The target is a bacterial DUF5615 domain-containing protein.

Target sequence: MKVLFDQGTPVPLRSHISSHHVATAYELGWATLKNGELLTAAEKDGFEVLVTTDTNLRYQQNLTQRKIALVVLGTTSWPRIQKNIKAIVTAIDLATPNSYQSVSIN

Starting nanobody, with residues numbered sequentially along the chain: QVQLQESGGGLVQAGGSLRLSCAASERIDRFYGMGWYRQAPGKEREFVATINGNGYTRYADSVKGRFTISRDNAKNTVYLQMNSLKPEDTAVYYCAAGGSLYDEGTVYWGQGTQVTVSS

Predicted complex (target, then binder):
């Protein structure tokens, strides 16, 4: 799948997601886009999954009409994310249009 | 605690068919997605198929057109119909369920069922 990382998602996670095409908001010039703008740009560019650390996104945005799947990490801490990589990769793999998954990060 | 139990594995000749089942201890309509993975000896576990509550499905390229994932909410069961089996399909097949209202972000795994395809 084509996967987008938002600005809050640690870039080192990319090296563990080799079965998908990953791009960051920074490398696409989208670092300053607000959440609604980011979602619109991502869908227009054919992204299928957004990986984000913004746990409030579903409460701030109307996601019911969007096809992009969301995978939400509960932290920005790379050491904690690093301990949970298999769960994150599985959440991305199980993603389907309009799905929303919050990955438990210890 | 959610429990997933796979069944339907076995030995089959190349070109044959098997149907795997994954029975859940809870209602499957509470998960965001369910799917199948497989792991051959000495290899990493790989994605096979996923299904969600709205009937959307996605397949790995290696199984597309040969495998079909389906669900029966009344039986709390997800199925994998495997047709035109090849020796390279030989693996332990695992059921996975992603997310629930009470355990958001948790992925549940079954114990696996062995599928062996002889030439």

All structures and effects described here come from a structural model, so they are plausible predictions that no measurement has verified.

Our first design makes the substitution Asp103→Gly in CDR3 of the starting nanobody. As far as binding the target goes, it is predicted to be detrimental relative to the template, meaning the best design so far. Glycine removes a negative charge and frees the backbone. Neither version has a reliable position on the target, however, so no contact explains the loss, and the starting nanobody remains the template.

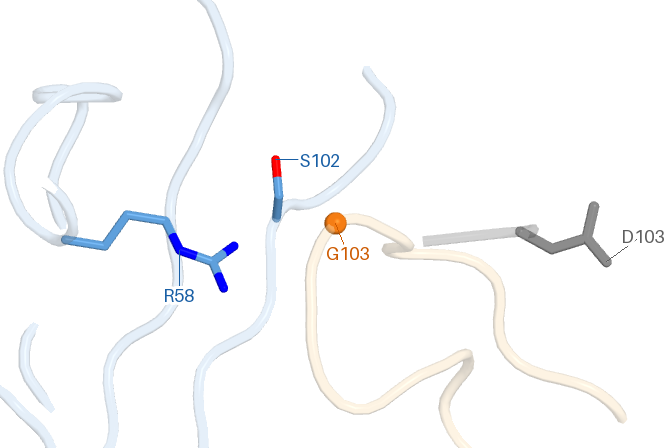
Asp103→Gly, with the old binder laid onto the new pose, showing the old side chain in gray, the new residue in orange and target Arg58 and Ser102 in blue. These views use one predicted model apiece and draw its polar contacts as dashes; the text counts only contacts that most of the models share.

The Tyr32→Leu variant, altered in CDR1, should bind the target less tightly than the template, according to the model. A flat aromatic ring and its hydroxyl give way to a smaller, branched hydrocarbon. With the binding geometry uncertain before and after, we cannot say which feature is missed. The binder keeps Tyr32.

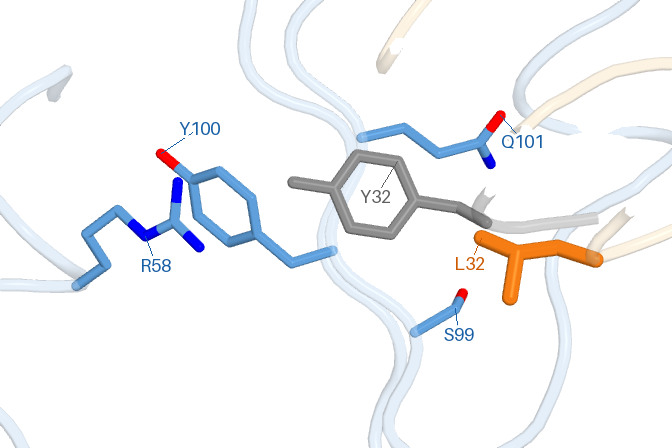
Tyr32→Leu, shown with target Arg58, Ser99, Tyr100 and Gln101.

If we introduce Thr50→Asn in CDR2, what we expect to see is looser binding. Both residues are polar, but asparagine carries an amide and lacks threonine's branching next to the backbone. The model settles on no arrangement for either complex, which leaves the cause open. This substitution is dropped.

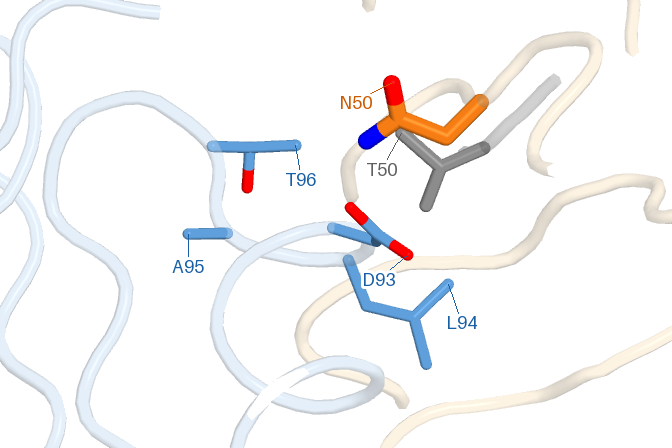
Thr50→Asn, shown with the target stretch from Asp93 to Thr96.

Arg58→Tyr, in the binder's CDR2, is computed to be detrimental to binding. It exchanges a long, flexible, positively charged side chain for a neutral ring. There are no trustworthy contacts to compare, and the template keeps its arginine.

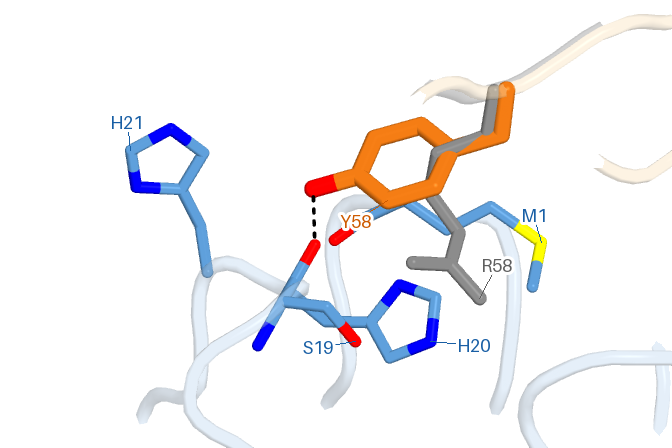
Binder Arg58→Tyr, with the old binder laid onto the new pose, beside target Met1, Ser19, His20 and His21.

The Gly98→Phe variant, altered in CDR3, is expected to bind less tightly than the template. Putting a large ring where there is no side chain demands room and restricts the backbone. Either could be costly, though this is conjecture while both complexes are poorly defined. Gly98 stays.

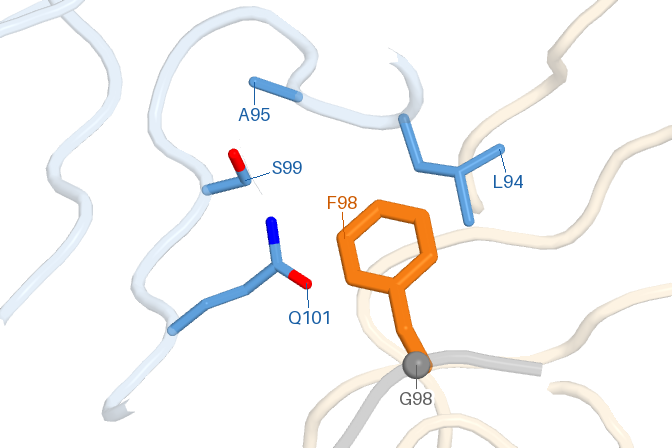
Gly98→Phe, shown with target Leu94, Ala95, Ser99 and Gln101.

If we introduce Glu104→Tyr, further along CDR3, the prediction is looser binding. The loop gives up a negative charge and gains aromatic surface. Neither residue can be assigned a partner on the target with any confidence, so the result goes unexplained, and we retain the glutamate.

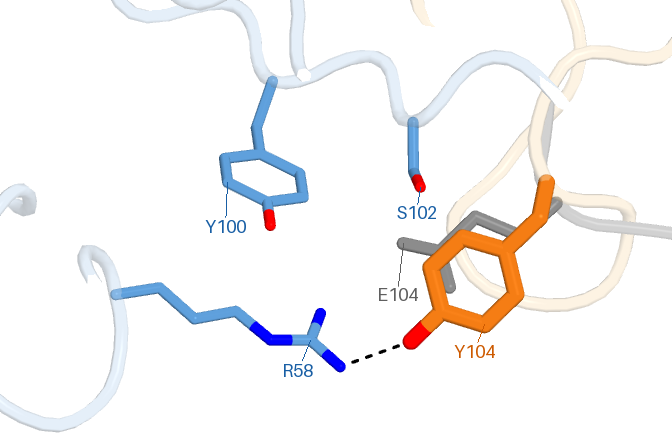
Glu104→Tyr, shown with target Arg58, Tyr100 and Ser102.

As far as modelled binding goes, Asn52→Ser in CDR2 is detrimental. Serine can still form hydrogen bonds, but its reach is shorter than asparagine's. Whether reach is the issue is unclear, since neither binder docks convincingly. The template is unchanged.

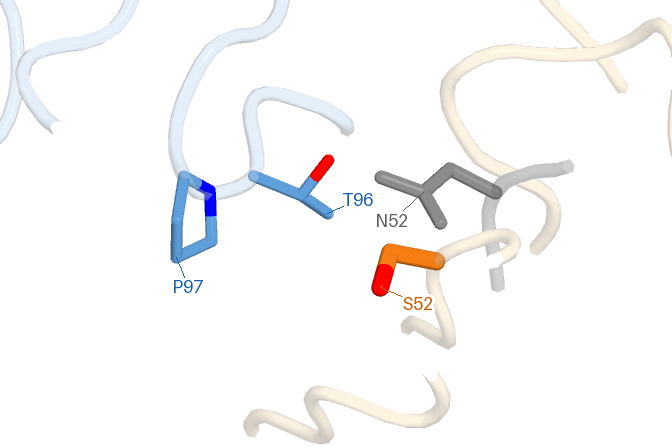
Asn52→Ser, shown with target Thr96 and Pro97.

At the same position, the Asn52→Tyr variant is predicted to bind less tightly than the template. Again there is no dependable geometry to inspect. A smaller and a much larger side chain have now both lost to asparagine, which suggests that simply adding or removing bulk does not help here.

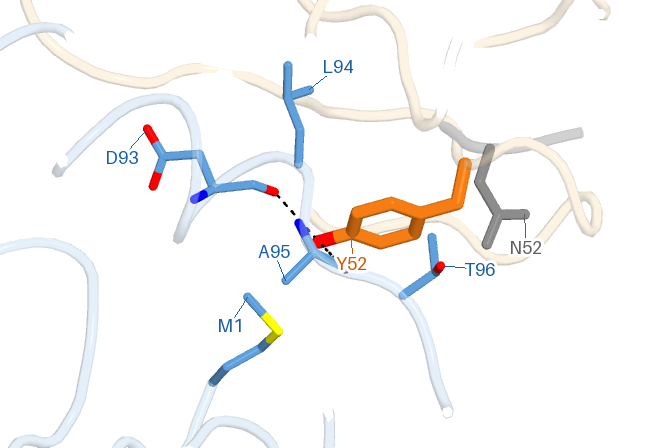
Asn52→Tyr, with the old binder laid onto the new pose, beside target Met1 and Asp93 to Thr96.

If we introduce Arg58→Thr in the binder's CDR2, we expect binding to hold roughly steady. The template's arginine cannot be placed reliably, while the threonine only grazes target Met1, Ser19 and His20. Such glancing contact probably contributes little. A tie does not displace the template, so arginine stays.

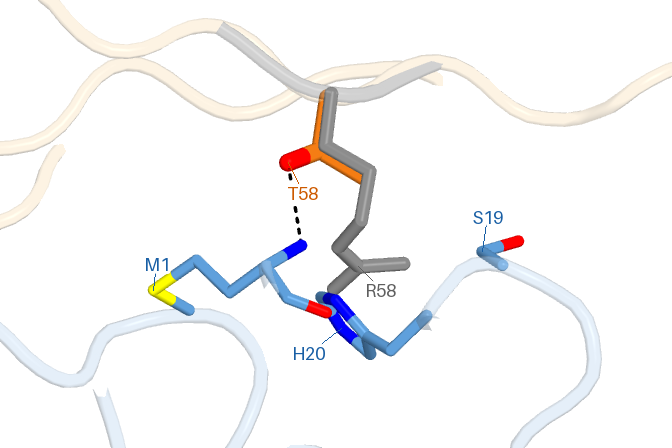
Binder Arg58→Thr, with the old binder laid onto the new pose, beside target Met1, Ser19 and His20.

For binding the target, Asn52→Gln is predicted to be detrimental. Glutamine preserves the amide and lengthens the side chain by a single carbon. The uncertain structures offer no explanation, but alongside serine and tyrosine, this result hints that the CDR2 position prefers asparagine's particular length and chemistry. We keep Asn52.

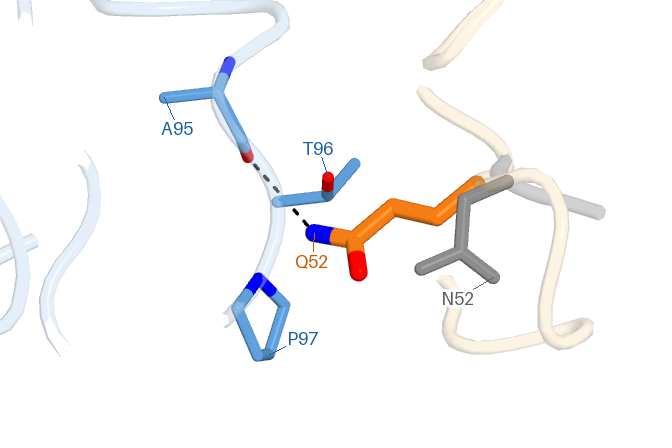
Asn52→Gln, with the old binder laid onto the new pose, beside target Ala95, Thr96 and Pro97.

The Val107→Tyr variant, altered in CDR3, should bind the target more tightly than the template, by the model's estimate. With valine, the binder has no well-defined position. With tyrosine it does: the ring rests against Thr90, Ala91 and Leu94 on a target helix, and the residue forms a hydrogen bond with Gln101 on a target strand.

Tyrosine plausibly suits this spot because it offers both a broad face for nonpolar packing and a polar tip, whereas valine is short and its side chain cannot form hydrogen bonds. This design becomes the template.

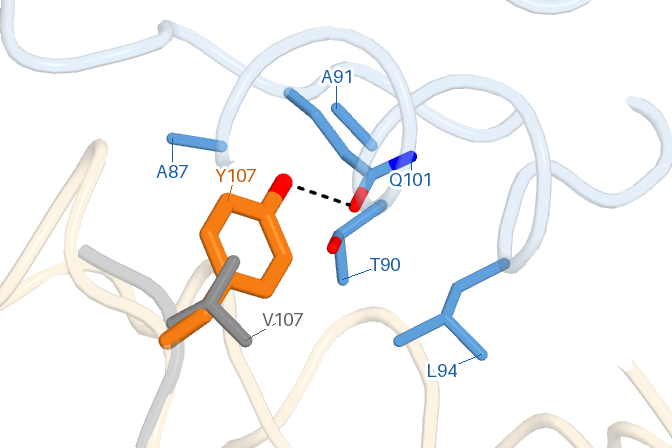
Val107→Tyr, shown with target Ala87, Thr90, Ala91, Leu94 and Gln101.

If we now introduce Gly105→Thr, also in CDR3, the model predicts tighter binding. The glycine's backbone forms hydrogen bonds with the backbone of target Ser102 and Ser104. Threonine keeps the pairing with Ser102 and loses that with Ser104, but it adds a hydrogen bond to the Ser102 backbone and packs against target Gln101. Next door, binder Glu104 gives up a salt bridge with target Arg58, and instead lies against target Ser104 and hydrogen-bonds to it.

Threonine favors extended backbones, so it may be well suited to running alongside a target strand, although the shift at Glu104 could also contribute. Thr105 joins Tyr107 in the template.

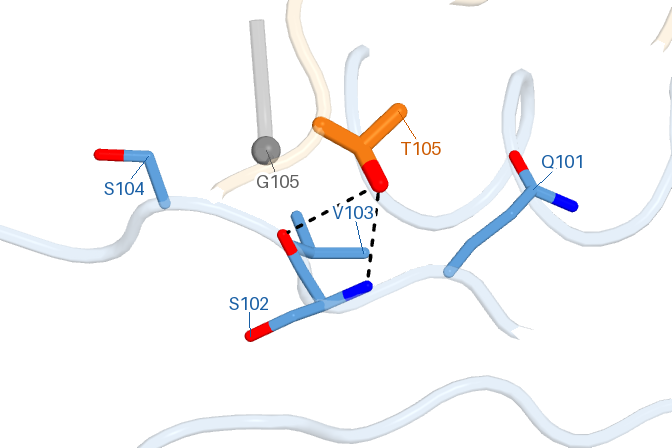
Gly105→Thr, shown with target Gln101, Ser102, Val103 and Ser104.

As far as predicted binding goes, Tyr56→His in CDR2 is severely detrimental. The tyrosine lies against Thr96 and Pro97 in a target loop, and with histidine the model can no longer place the binder with confidence. Aromatic rings often stack well on proline, and histidine's smaller, more polar ring may cover this surface too poorly. Tyr56 stays, a reminder that one ring need not stand in for another.

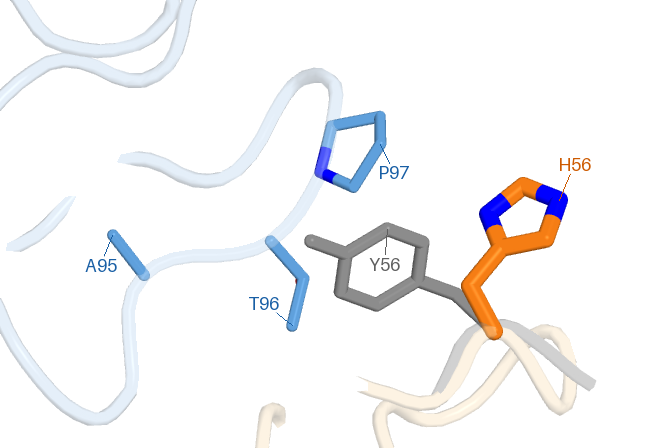
Tyr56→His, with the variant laid onto the earlier design's pose, beside target Ala95, Thr96 and Pro97.

The Tyr32→Phe variant, altered in CDR1, is expected to bind more tightly than the template. Tyrosine here packs against target Gln101. Phenylalanine keeps that contact and also reaches target Leu94, while binder Tyr107 gains packing against Gln101.

The only chemical difference is the hydroxyl, and removing it seems to let the ring settle against the nonpolar leucine. Hydrophobicity alone may not suffice, since Tyr32→Leu loses ground, albeit on the starting template. We carry Phe32 forward.

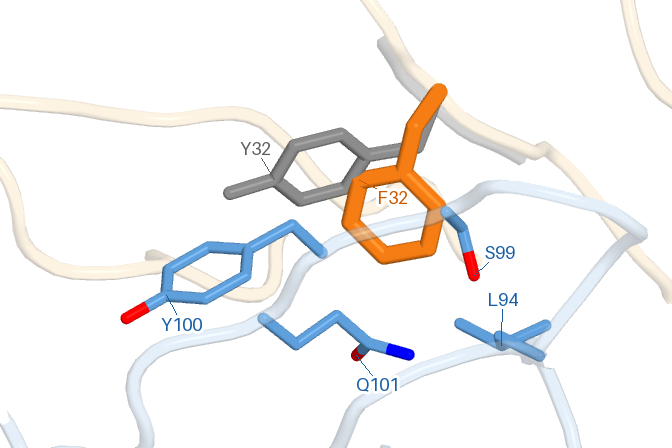
Tyr32→Phe, shown with target Leu94, Ser99, Tyr100 and Gln101.

If we introduce Gly33→Ala at the neighboring CDR1 position, what we expect to see is tighter binding. Glycine makes no persistent contact with the target, whereas alanine's methyl group meets target Leu94. Elsewhere, binder Arg58 gains a hydrogen bond to the backbone of target Ala95. The methyl probably fills a small gap beside the leucine, and it may also steady the loop. Ala33 enters the template.

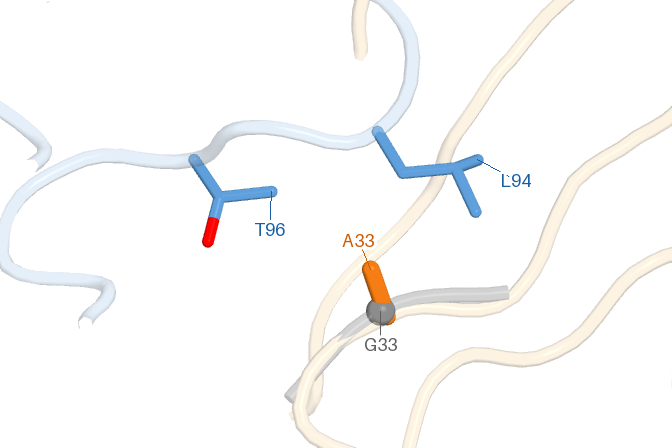
Gly33→Ala, shown with target Leu94 and Thr96.

Phe32→Tyr, which restores the hydroxyl with Ala33 now present, is computed to be detrimental to binding. The tyrosine still packs against target Gln101 and even forms a hydrogen bond with it, but the contact with target Leu94 disappears. A polar group must shed water to make such a bond, so the net gain is often small, and here it apparently fails to repay the lost packing. The template keeps Phe32.

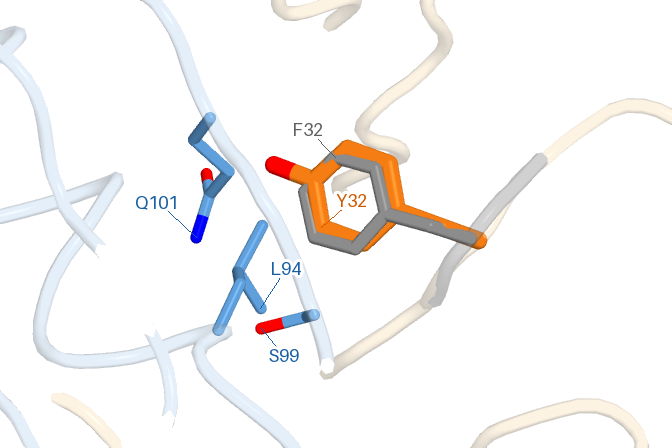
Phe32→Tyr, shown with target Leu94, Ser99 and Gln101.

The Gly35→Ala variant, also in CDR1, is predicted to bind about as well as the template. Glycine only brushes target Leu94, while alanine packs against it, and binder Tyr37 now does so too. In exchange, binder Arg58 loses its hydrogen bond to the backbone of target Ala95, and binder Trp109 loses its packing against target Thr90. The gains and losses appear to cancel, and Gly35 stays.

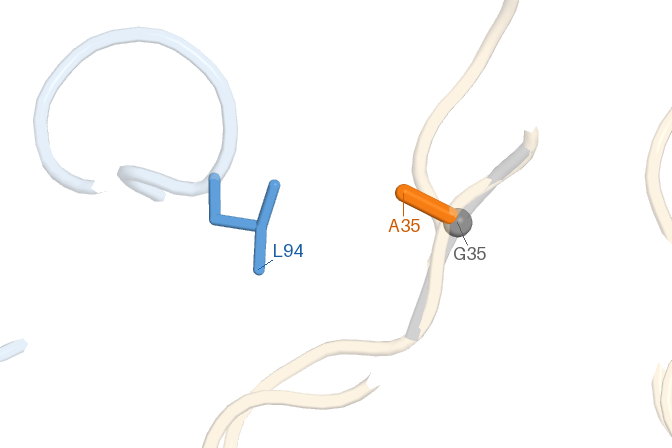
Gly35→Ala, shown with target Leu94.

If we introduce Arg58→Tyr into CDR2 of the current template, the prediction is much looser binding. The arginine lies against target Met1 and forms hydrogen bonds to the backbone of target Asp93 and Ala95, where the helix ends. With tyrosine, the complex no longer has a reliable geometry.

The end of a helix exposes backbone carbonyls, which suit arginine's positive charge and spread of hydrogen bond donors. Tyrosine presumably cannot reproduce that arrangement, and the substitution is again rejected.

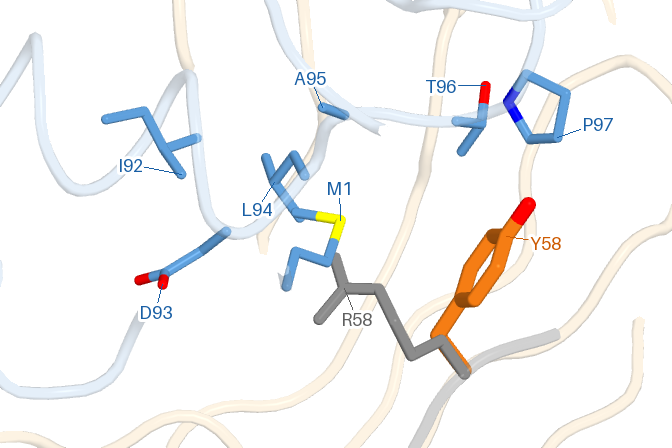
Binder Arg58→Tyr, with the variant laid onto the earlier design's pose, beside target Met1 and Ile92 to Pro97.

As far as binding the target goes, Ser100→Asn in CDR3 is predicted to be neutral. Serine has no lasting target contact, while asparagine forms a hydrogen bond to the backbone of target Tyr100. Binder Asp103 also gains hydrogen bonds, to target Tyr59 and, through its own backbone, to target Ser102. The added contacts do not explain the tie, though they may merely replace bonds to water. Ser100 is retained.

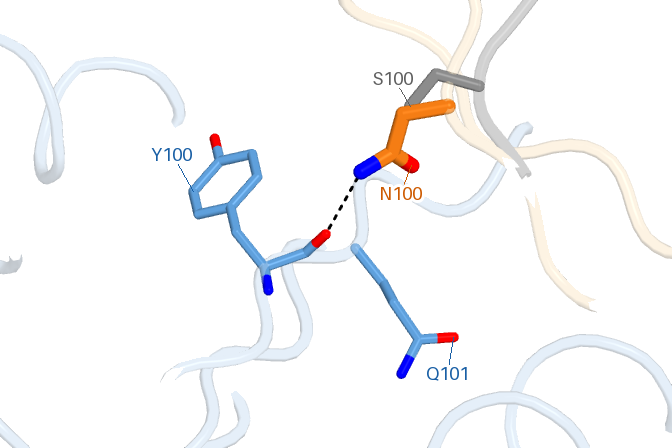
Ser100→Asn, shown with target Tyr100 and Gln101.

The best design overall is therefore the template carrying Tyr32→Phe, Gly33→Ala, Gly105→Thr and Val107→Tyr. It is predicted to bind far better than the starting nanobody, and its interface is modelled with confidence.

Final sequence: QVQLQESGGGLVQAGGSLRLSCAASERIDRFFAMGWYRQAPGKEREFVATINGNGYTRYADSVKGRFTISRDNAKNTVYLQMNSLKPEDTAVYYCAAGGSLYDETTYYWGQGTQVTVSS

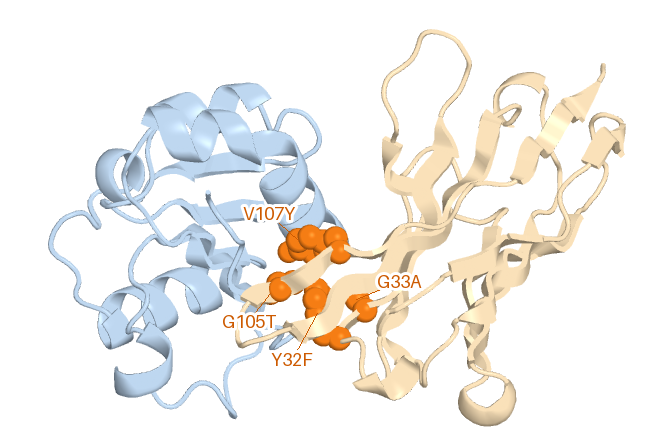
The whole final complex, with the target in pale blue, the binder in pale orange and the side chains that differ from the start as orange spheres.

What the predictions favor on this target is, first, close nonpolar packing around its helical residue Leu94. The binder supplies this with phenylalanine at position 32, a small alanine at 33 and tyrosine at 107, which also covers target Thr90 and Ala91 and hydrogen-bonds to Gln101. The binder's framework extends the patch, with Tyr37 and Phe47 against target Asp93 and Trp109 against Thr90, although no substitution tests these positions.

Along the target strand, the predictions favor threonine at binder position 105, which pairs with the backbone of Ser102 and packs against Gln101, while the adjacent binder Glu104 engages target Ser104. At the end of the target helix and in the loop beyond it, they favor leaving CDR2 as it is: arginine at 58 for the target backbone, tyrosine at 56 for target Thr96 and Pro97, and asparagine at 52 for a hydrogen bond to Thr96.

The substitutions most worth avoiding are histidine at binder position 56 and tyrosine at 58, which bring large predicted losses once the interface is defined. The predictions also disfavor tyrosine or leucine at 32 and, on the poorly defined starting template, every replacement tried at 50, 52, 98, 103 and 104. Extra contacts from alanine at 35 or asparagine at 100 bring no predicted gain, so a new contact should always be weighed against what it costs in desolvation and across the rest of the interface.